Scientist: An aspartate on one of the target's helices sits right under the nanobody's CDR2 loop. The target is cytidine deaminase from Roseimaritima: MPAPQPSPPQLAELIDAALDARRRAYAPYSRFAVGAAIRTVGGQIFQGCNVENASSGVGICAERTAGVAAVAAGEQEWQAIAIALRGGGTPCGVCRQFLSEFAAELTVISVDAAAPEHPYRVFQLAELYPHGFTRRDLAPSATSATSPPGDPPRNRS

The starting nanobody is: QVQLQESGGGLVQAGSSLRLACAATGSISSVSTMGWYRQAPGKQRGMVAIIARFGITSYADSVKGRFTISRDNAKNTVYLQMNSLKPEDTATYYCHAIVRTRLFGVLRSSDYWGQGTQVTVSS

Here is the predicted structure of the unmutated complex.
Amino acid sequence: MPAPQPSPPQLAELIDAALDARRRAYAPYSRFAVGAAIRTVGGQIFQGCNVENASSGVGICAERTAGVAAVAAGEQEWQAIAIALRGGGTPCGVCRQFLSEFAAELTVISVDAAAPEHPYRVFQLAELYPHGFTRRDLAPSATSATSPPGDPPRNRS
Amino acid sequence: QVQLQESGGGLVQAGSSLRLACAATGSISSVSTMGWYRQAPGKQRGMVAIIARFGITSYADSVKGRFTISRDNAKNTVYLQMNSLKPEDTATYYCHAIVRTRLFGVLRSSDYWGQGTQVTVSS
Repeated sequence: MPAPQPSPPQLAELIDAALDARRRAYAPYSRFAVGAAIRTVGGQIFQGCNVENASSGVGICAERTAGVAAVAAGEQEWQAIAIALRGGGTPCGVCRQFLSEFAAELTVISVDAAAPEHPYRVFQLAELYPHGFTRRDLAPSATSATSPPGDPPRNRS
Repeated sequence: QVQLQESGGGLVQAGSSLRLACAATGSISSVSTMGWYRQAPGKQRGMVAIIARFGITSYADSVKGRFTISRDNAKNTVYLQMNSLKPEDTATYYCHAIVRTRLFGVLRSSDYWGQGTQVTVSS
């Protein structure tokens, strides 16, 4: 069953939270600010923004920042995430994998932070990240693939 | 705390216009989303229009193209311009606000409601 989408007031609130969080992004190297907000199934909202580092592998995206805040508060069941950035966009692959750990069905709202009236598009995470790596890929559940038997030897001496 | 004061209701003929206003006072620095809901006798209260601090709007299908919501953030006031009014728009209109605050590192949301203003549209 798909997760329920936020109501129009809940959607507006979540988008607003993502836009607000974007204002606090630490992006001195790229100048590309991103904000995110996660609504939990219980109705709480957790904000995040990207935090860059001089060593680019150390940075953290807005989606993961919001997600770790939610987990740190004991909230691991998520209904929706809004992501606000110039021009709009969807999560990167690392962030799609991160989000999929906590919600099989997650509404993803992509908000254009720079355009007037902040147009947005709505996706389901599964549309953006089909067949992602999941907990099931770690479970011992599949038998090893067996090769077909080889041809018998023709000759024995 | 946030207090909401509506104004602008009244009795008008079908096809006329009205403009509702709702001013928020009190601890208003955290007001995020404001809007209008309405309730006719015997019906559930339903969303009419909402507007977020950064300008995102949403409208009920029944009012799209006829009603316009706007917001003056400096005055913490939301307006509902209601054009081409129909008898089915007759209802008590309630101002609604969502206030977001950070409390002990947690983002909290609280709802506030006005007392309501009557809009009556005669045929």

What surrounds that aspartate?

Colleague: Numbering each chain sequentially, it is the target's Asp16, flanked by Glu13, Leu19 and Asp20. The binder's CDR3 also reaches a neighboring target strand at Ile45 and Gln47. Every structure and outcome here is a computer prediction, with nothing measured in a lab.

Scientist: The first step mutates the binder with Ile56Val and Arg100His. Ile56 rests on the target's Ile15 and His118, and Arg100 on Glu13. What happens?

Colleague: The pair is expected to help and becomes the running best. Val56 keeps both contacts and adds the target's Ala12, while His100 hydrogen-bonds to Glu13. Shorter side chains may fit more snugly, though neither mutation can take the credit alone.

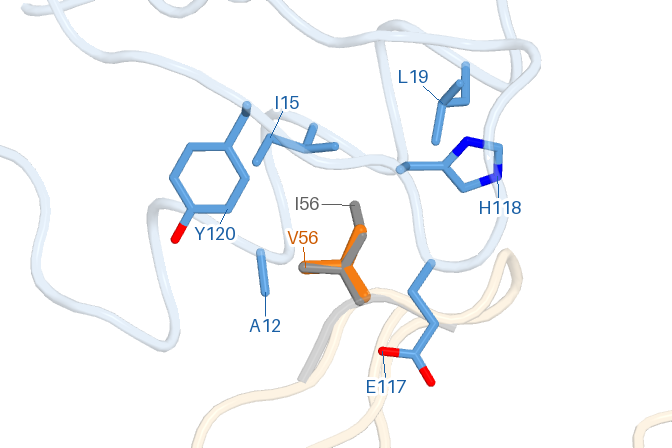
Ile56Val near the target's Ala12, Ile15 and His118, with the old side chain gray, the new one orange and target residues blue. Throughout, dashed lines are the polar contacts of just the one model drawn; only those that persist from model to model count as bonds in the text.

Scientist: From there, Phe54Asp with Val56Leu? Phe54 lies across the target's Asp16, Leu19, Asp20 and Arg23, and Val56 touches Ala12, Ile15 and His118.

Colleague: That is a far poorer predicted binder, with no reliable placement on the target. Plausibly, trading a ring for a negative charge near two aspartates is costly, but there are no contacts to confirm it.

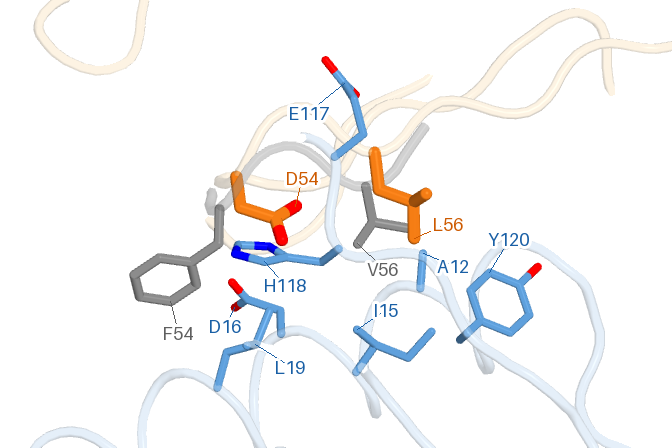
Phe54Asp and Val56Leu with the target's Ile15, Asp16, Leu19 and His118.

Scientist: What about Phe54His, on that same helix patch, with Leu107Gln? Leu107 packs against the target's Ile45 and Gln47, and pairs backbones with Ile45.

Colleague: Expect it to hurt. The binder shifts, His54 hydrogen-bonds to Asp16 but loses Leu19 and Arg23, and Gln107 finds no stable partner. Both positions may need more nonpolar surface.

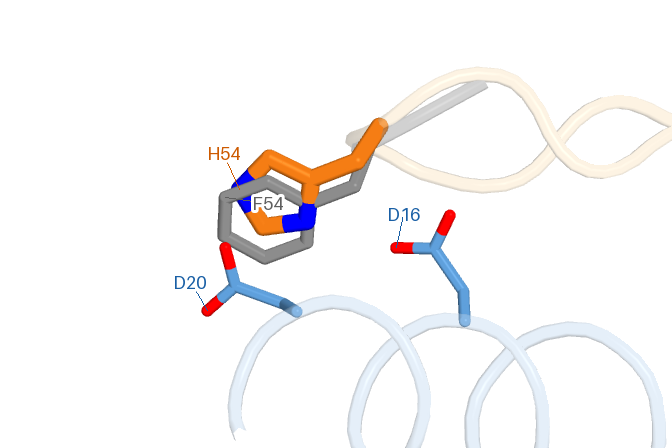
Phe54His near the target's Asp16 and Asp20, with the old binder laid onto the new pose.

Scientist: And Gly55Tyr with Arg102Tyr? Gly55 grazes the target's Glu117, while Arg102 forms a salt bridge with Asp20 but sits near the positive Arg24.

Colleague: They are expected to hurt badly. Tyr55 still only grazes Glu117, and Tyr102 just brushes Asp20 and Gln47. The lost salt bridge may matter, or the loop may need glycine's flexibility.

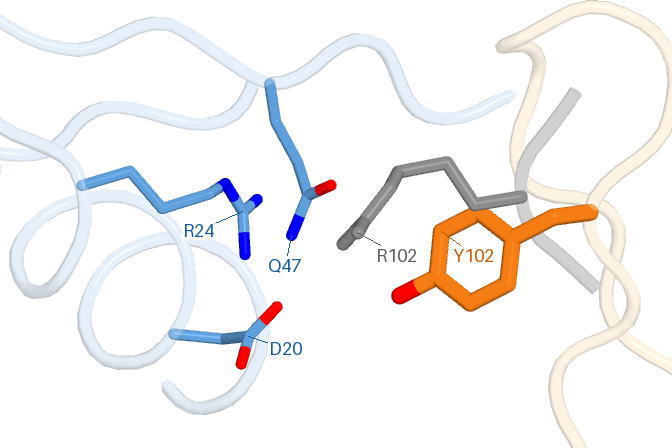
Arg102Tyr beside the target's Asp20, Arg24 and Gln47.

Scientist: Next come Thr33Val and Phe54Tyr. Thr33, in CDR1, touches the target's Ala12 and Glu13, and Phe54 covers the stretch from Asp16 to Arg23.

Colleague: This gives a better predicted binder, so both are carried forward. Val33 keeps threonine's contacts, and Tyr54 preserves the ring packing while adding a hydrogen bond to Asp20. A hydroxyl likely suits the patch's polar rim, although valine may contribute too.

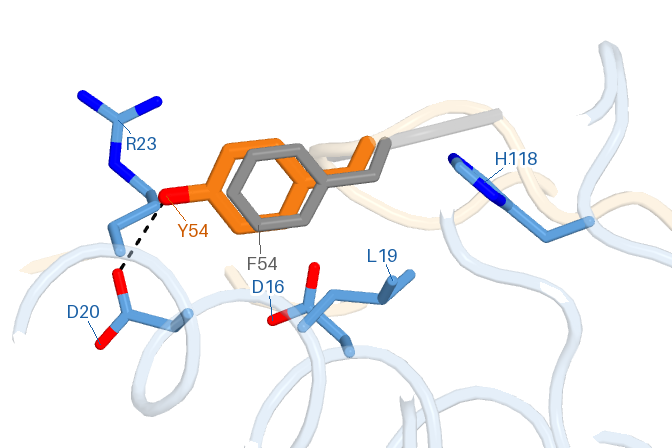
Phe54Tyr among the target's Asp16, Leu19, Asp20 and Arg23.

Scientist: How do Val56Tyr and Leu107Tyr fare? Here Val56 touches the target's Ala12, and Leu107 sits on Ile45 and Gln47.

Colleague: The result is a poorer predicted binder. The new rings reach the target's Tyr120 and Ala17, respectively, but the backbone bond to Ile45 disappears, as does the one from the binder's Tyr54 to His118. The extra bulk probably nudges both loops out of place.

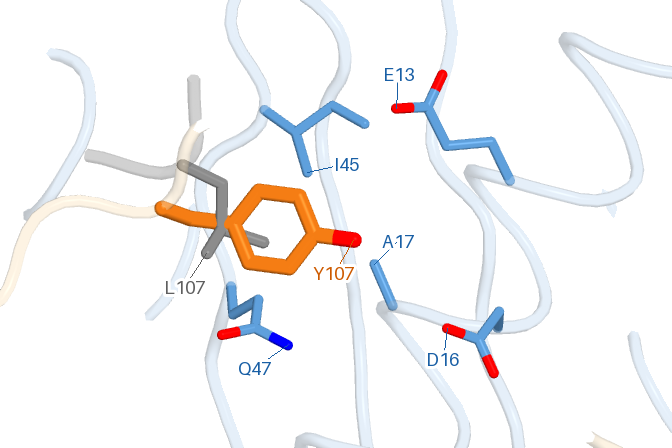
Leu107Tyr near the target's Ala17, Ile45 and Gln47.

Scientist: Then Ile98Arg with Val106Gly? Ile98 leans on the target's Glu13, and Val106 on Phe46.

Colleague: Together they are expected to help, making a new running best. Arg98 adds a salt bridge to Glu13, while Gly106 only skims Ile45 and Phe46. The charge pair could be responsible, or glycine could let CDR3 settle against the strand.

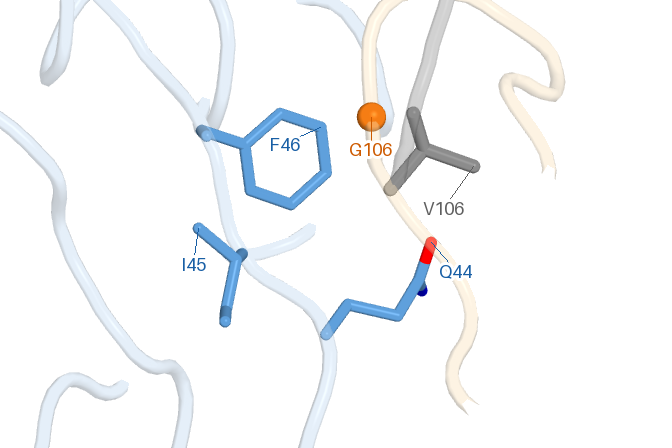
Val106Gly beside the target's Gln44, Ile45 and Phe46.

Scientist: What of Arg53Lys and Leu107His? Arg53 holds the target's Asp16 through a salt bridge and a backbone hydrogen bond, and Leu107 contacts Ile45 and Gln47.

Colleague: That combination is expected to hurt. Lys53 keeps only the backbone bond, and His107 holds Ile45 but lets go of Gln47, as does the binder's Arg102. The looser fit on the strand may be the cost, though the mutations aren't separated.

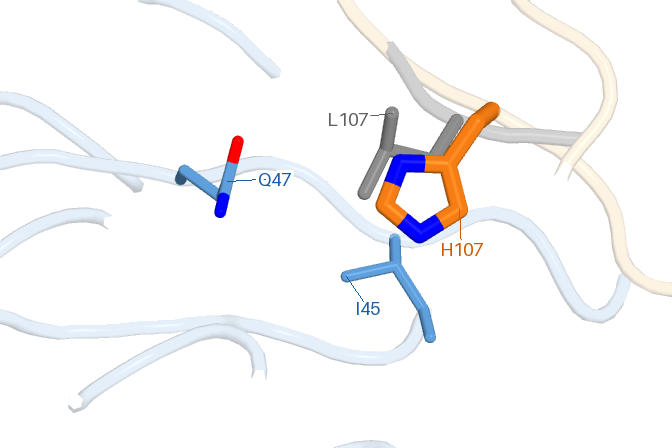
Leu107His with the target's Ile45 and Gln47.

Scientist: Suppose we take Tyr54Glu and Arg102Asp. Tyr54 covers its helix patch, now hydrogen-bonding to the target's Asp20 and Arg23, while Arg102 bonds to Gln47 near Arg24.

Colleague: A poorer predicted binder results. Glu54 gains a salt bridge to Arg23, but sits near the negative Asp16 and loses Asp20. Asp102 makes no lasting contact. Pairing with one arginine apparently cannot offset lost packing on a largely acidic helix.

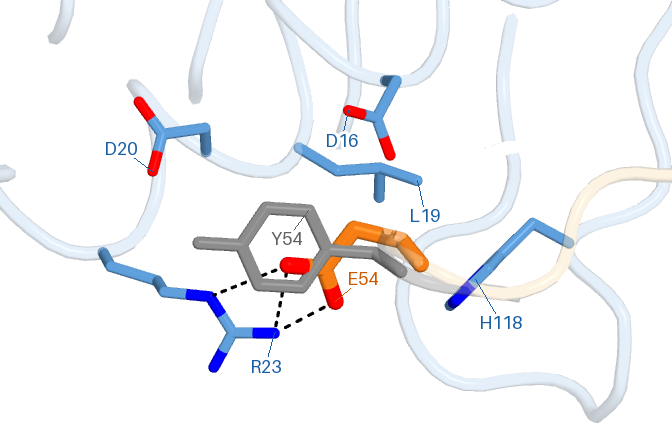
Tyr54Glu among the target's Asp16, Leu19, Asp20 and Arg23.

Scientist: And Val33Tyr with Arg53His? Val33 sits on the target's Ala12 and Glu13, and Arg53 pairs with Asp16.

Colleague: This step is expected to hurt. Tyr33 keeps Glu13 but loses Ala12, and His53 retains the backbone bond without the salt bridge. Tyrosine may be too large to lie so close to the helix.

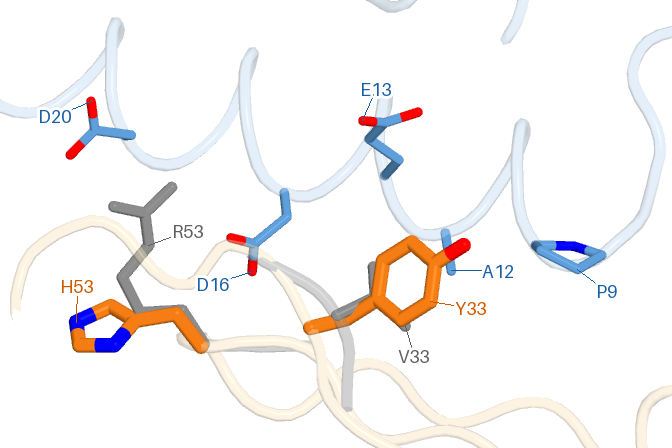
Val33Tyr and Arg53His near the target's Ala12, Glu13 and Asp16.

Scientist: How about Tyr54Asn and Leu107Ile? The tyrosine spans the target's Asp16 to Arg23, and the leucine lies on Ile45 and Gln47.

Colleague: They make a poorer predicted binder. Ile107 keeps leucine's contacts, whereas Asn54 holds Asp16 and Leu19 but loses Asp20, Arg23 and the backbone bond to His118. That points toward the missing ring.

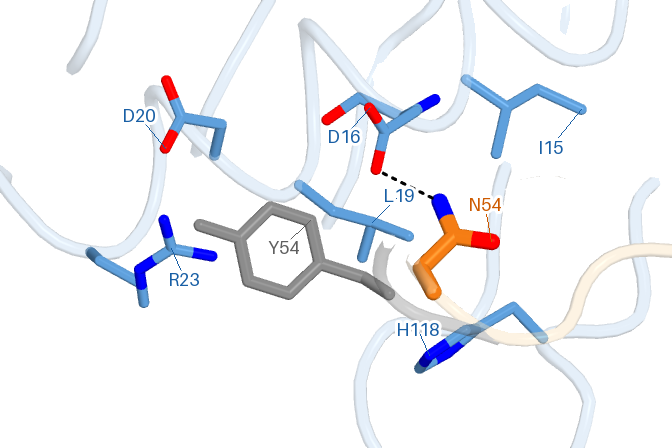
Tyr54Asn with the target's Asp16, Leu19, Asp20, Arg23 and His118.

Scientist: What do Arg98Gly and Leu107Gly do? Arg98 packs against the target's Glu13 and pairs with its charge, while Leu107 covers Ile45 and Gln47.

Colleague: They are expected to hurt a great deal. Gly98 has no steady partner, and Gly107 keeps only the backbone bond to Ile45. CDR3 loses packing on both helix and strand, and probably becomes floppier too.

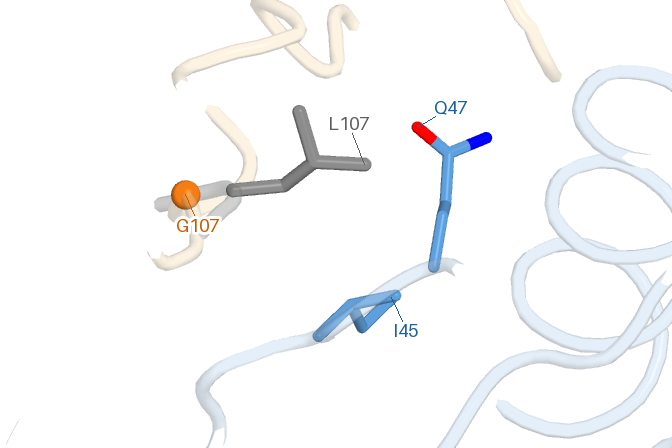
Leu107Gly beside the target's Ile45 and Gln47.

Scientist: Now Gly105Ile with Leu107Gln. Gly105 just brushes the target's Phe46, and Leu107 has its usual place on Ile45 and Gln47.

Colleague: The design is a much poorer predicted binder. Yet Ile105 reaches Phe46, Ala69, Ala72 and Ala73, and Gln107 hydrogen-bonds to Gln47, a bond the binder's Arg102 loses. Added contacts evidently don't compensate, perhaps because leucine's packing is gone or isoleucine strains the loop.

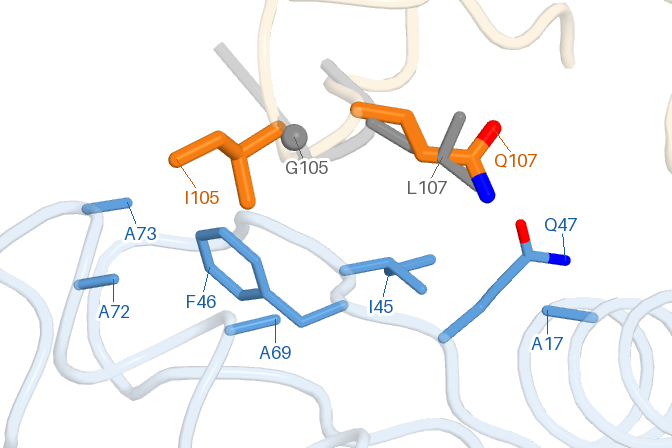
Leu107Gln and Gly105Ile near the target's Ile45, Phe46, Gln47 and Ala73.

Scientist: What about Arg53His with Arg98Ile? Those arginines form salt bridges to the target's Asp16 and Glu13, respectively.

Colleague: Predicted binding is about unchanged, and the running best stays. His53 keeps the backbone bond to Asp16, and Ile98 still packs on Glu13. Neither salt bridge seems essential, which suggests Val33Tyr was the costlier mutation when it accompanied Arg53His.

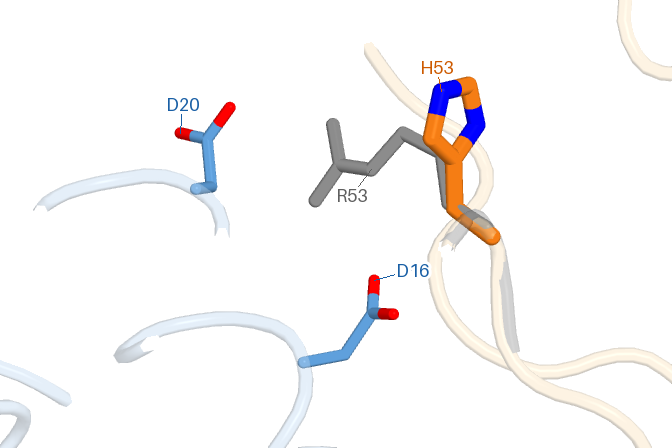
Arg53His beside the target's Asp16 and Asp20.

Scientist: And Arg98Ile with Thr101Ser? Arg98 contacts the target's Glu13, while Thr101 has no regular partner.

Colleague: They are expected neither to help nor to hurt much, and aren't kept. Ile98 packs on Glu13, and Ser101 stays out of contact. Packing appears sufficient at 98, hinting that Val106Gly mattered more in the earlier gain.

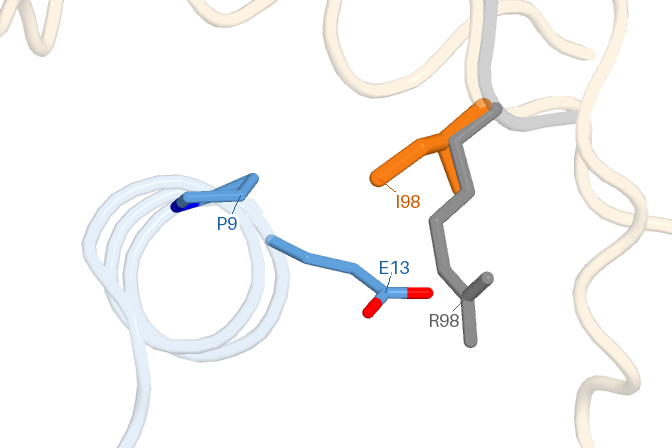
Arg98Ile near the target's Pro9 and Glu13.

Scientist: How do Ala52Gly and Leu103Asn compare? Ala52 rests against the target's Asp16, and Leu103 touches nothing consistently.

Colleague: This is a roughly equal predicted binder, so the running best stands. Gly52 hardly reaches Asp16, and Asn103 grazes Gln44. The binder's Val33 and Arg53 now pack on Asp16, perhaps making up for the missing methyl group.

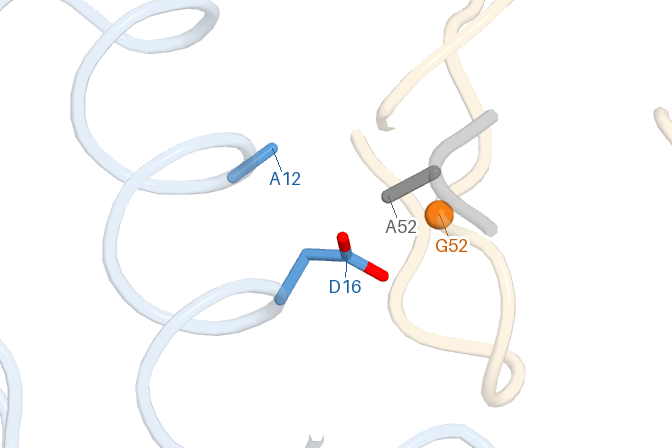
Ala52Gly with the target's Ala12 and Asp16.

Scientist: Then Tyr54Gly with Ser58Arg? Tyr54 covers the target's Asp16, Leu19, Asp20 and Arg23, and Ser58 skims Pro8.

Colleague: That is expected to hurt. Gly54 retains only a backbone bond to Asp16. Arg58 reaches the target's Tyr120, but that seemingly cannot replace the ring's broad coverage.

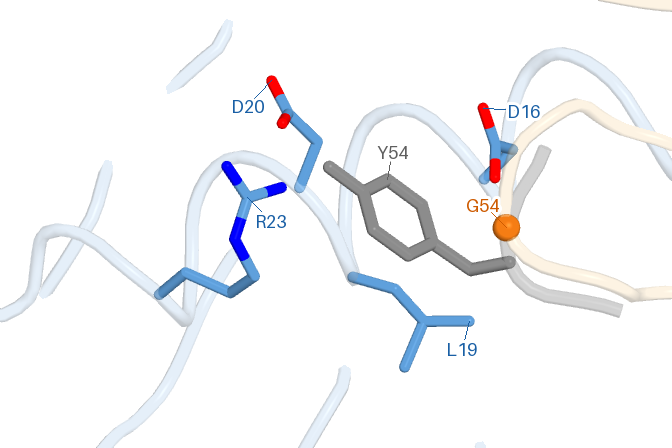
Tyr54Gly among the target's Asp16, Leu19, Asp20 and Arg23.

Scientist: Which design comes out best overall?

Colleague: The one carrying Thr33Val, Phe54Tyr, Ile56Val, Ile98Arg, Arg100His and Val106Gly. It is a far better predicted binder than the start, with a confidently modelled interface: QVQLQESGGGLVQAGSSLRLACAATGSISSVSVMGWYRQAPGKQRGMVAIIARYGVTSYADSVKGRFTISRDNAKNTVYLQMNSLKPEDTATYYCHARVHTRLFGGLRSSDYWGQGTQVTVSS

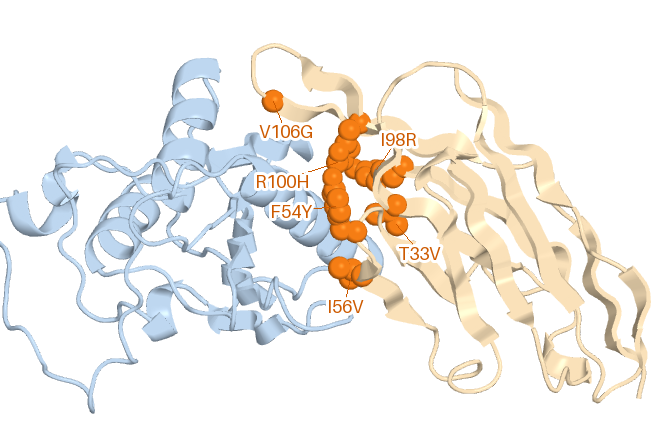
The final complex, with the target pale blue, the binder pale orange and side chains that differ from the start as orange spheres.

Scientist: So what does this target want from a binder?

Colleague: The predictions favor an aromatic ring at binder position 54, with tyrosine covering the target's Asp16 and Leu19 and hydrogen-bonding to Asp20 and Arg23. They favor leucine at 107, packed against Ile45 and Gln47 with its backbone paired to the strand. Every design replacing that leucine fares worse, though always with a second mutation present.

Around the target's Ala12, compact valines suit binder positions 33 and 56. Glu13 is well served by histidine at 100 and either arginine or isoleucine at 98. The best design also keeps Arg102 bonded to Gln47, and glycines at 55, 105 and 106.

The predictions argue against small or acidic residues at 54, bulky rings at 33 and 56, and stripping the side chains from 98 and 107 together. On this surface, they appear to reward close packing and backbone hydrogen bonds more dependably than extra salt bridges.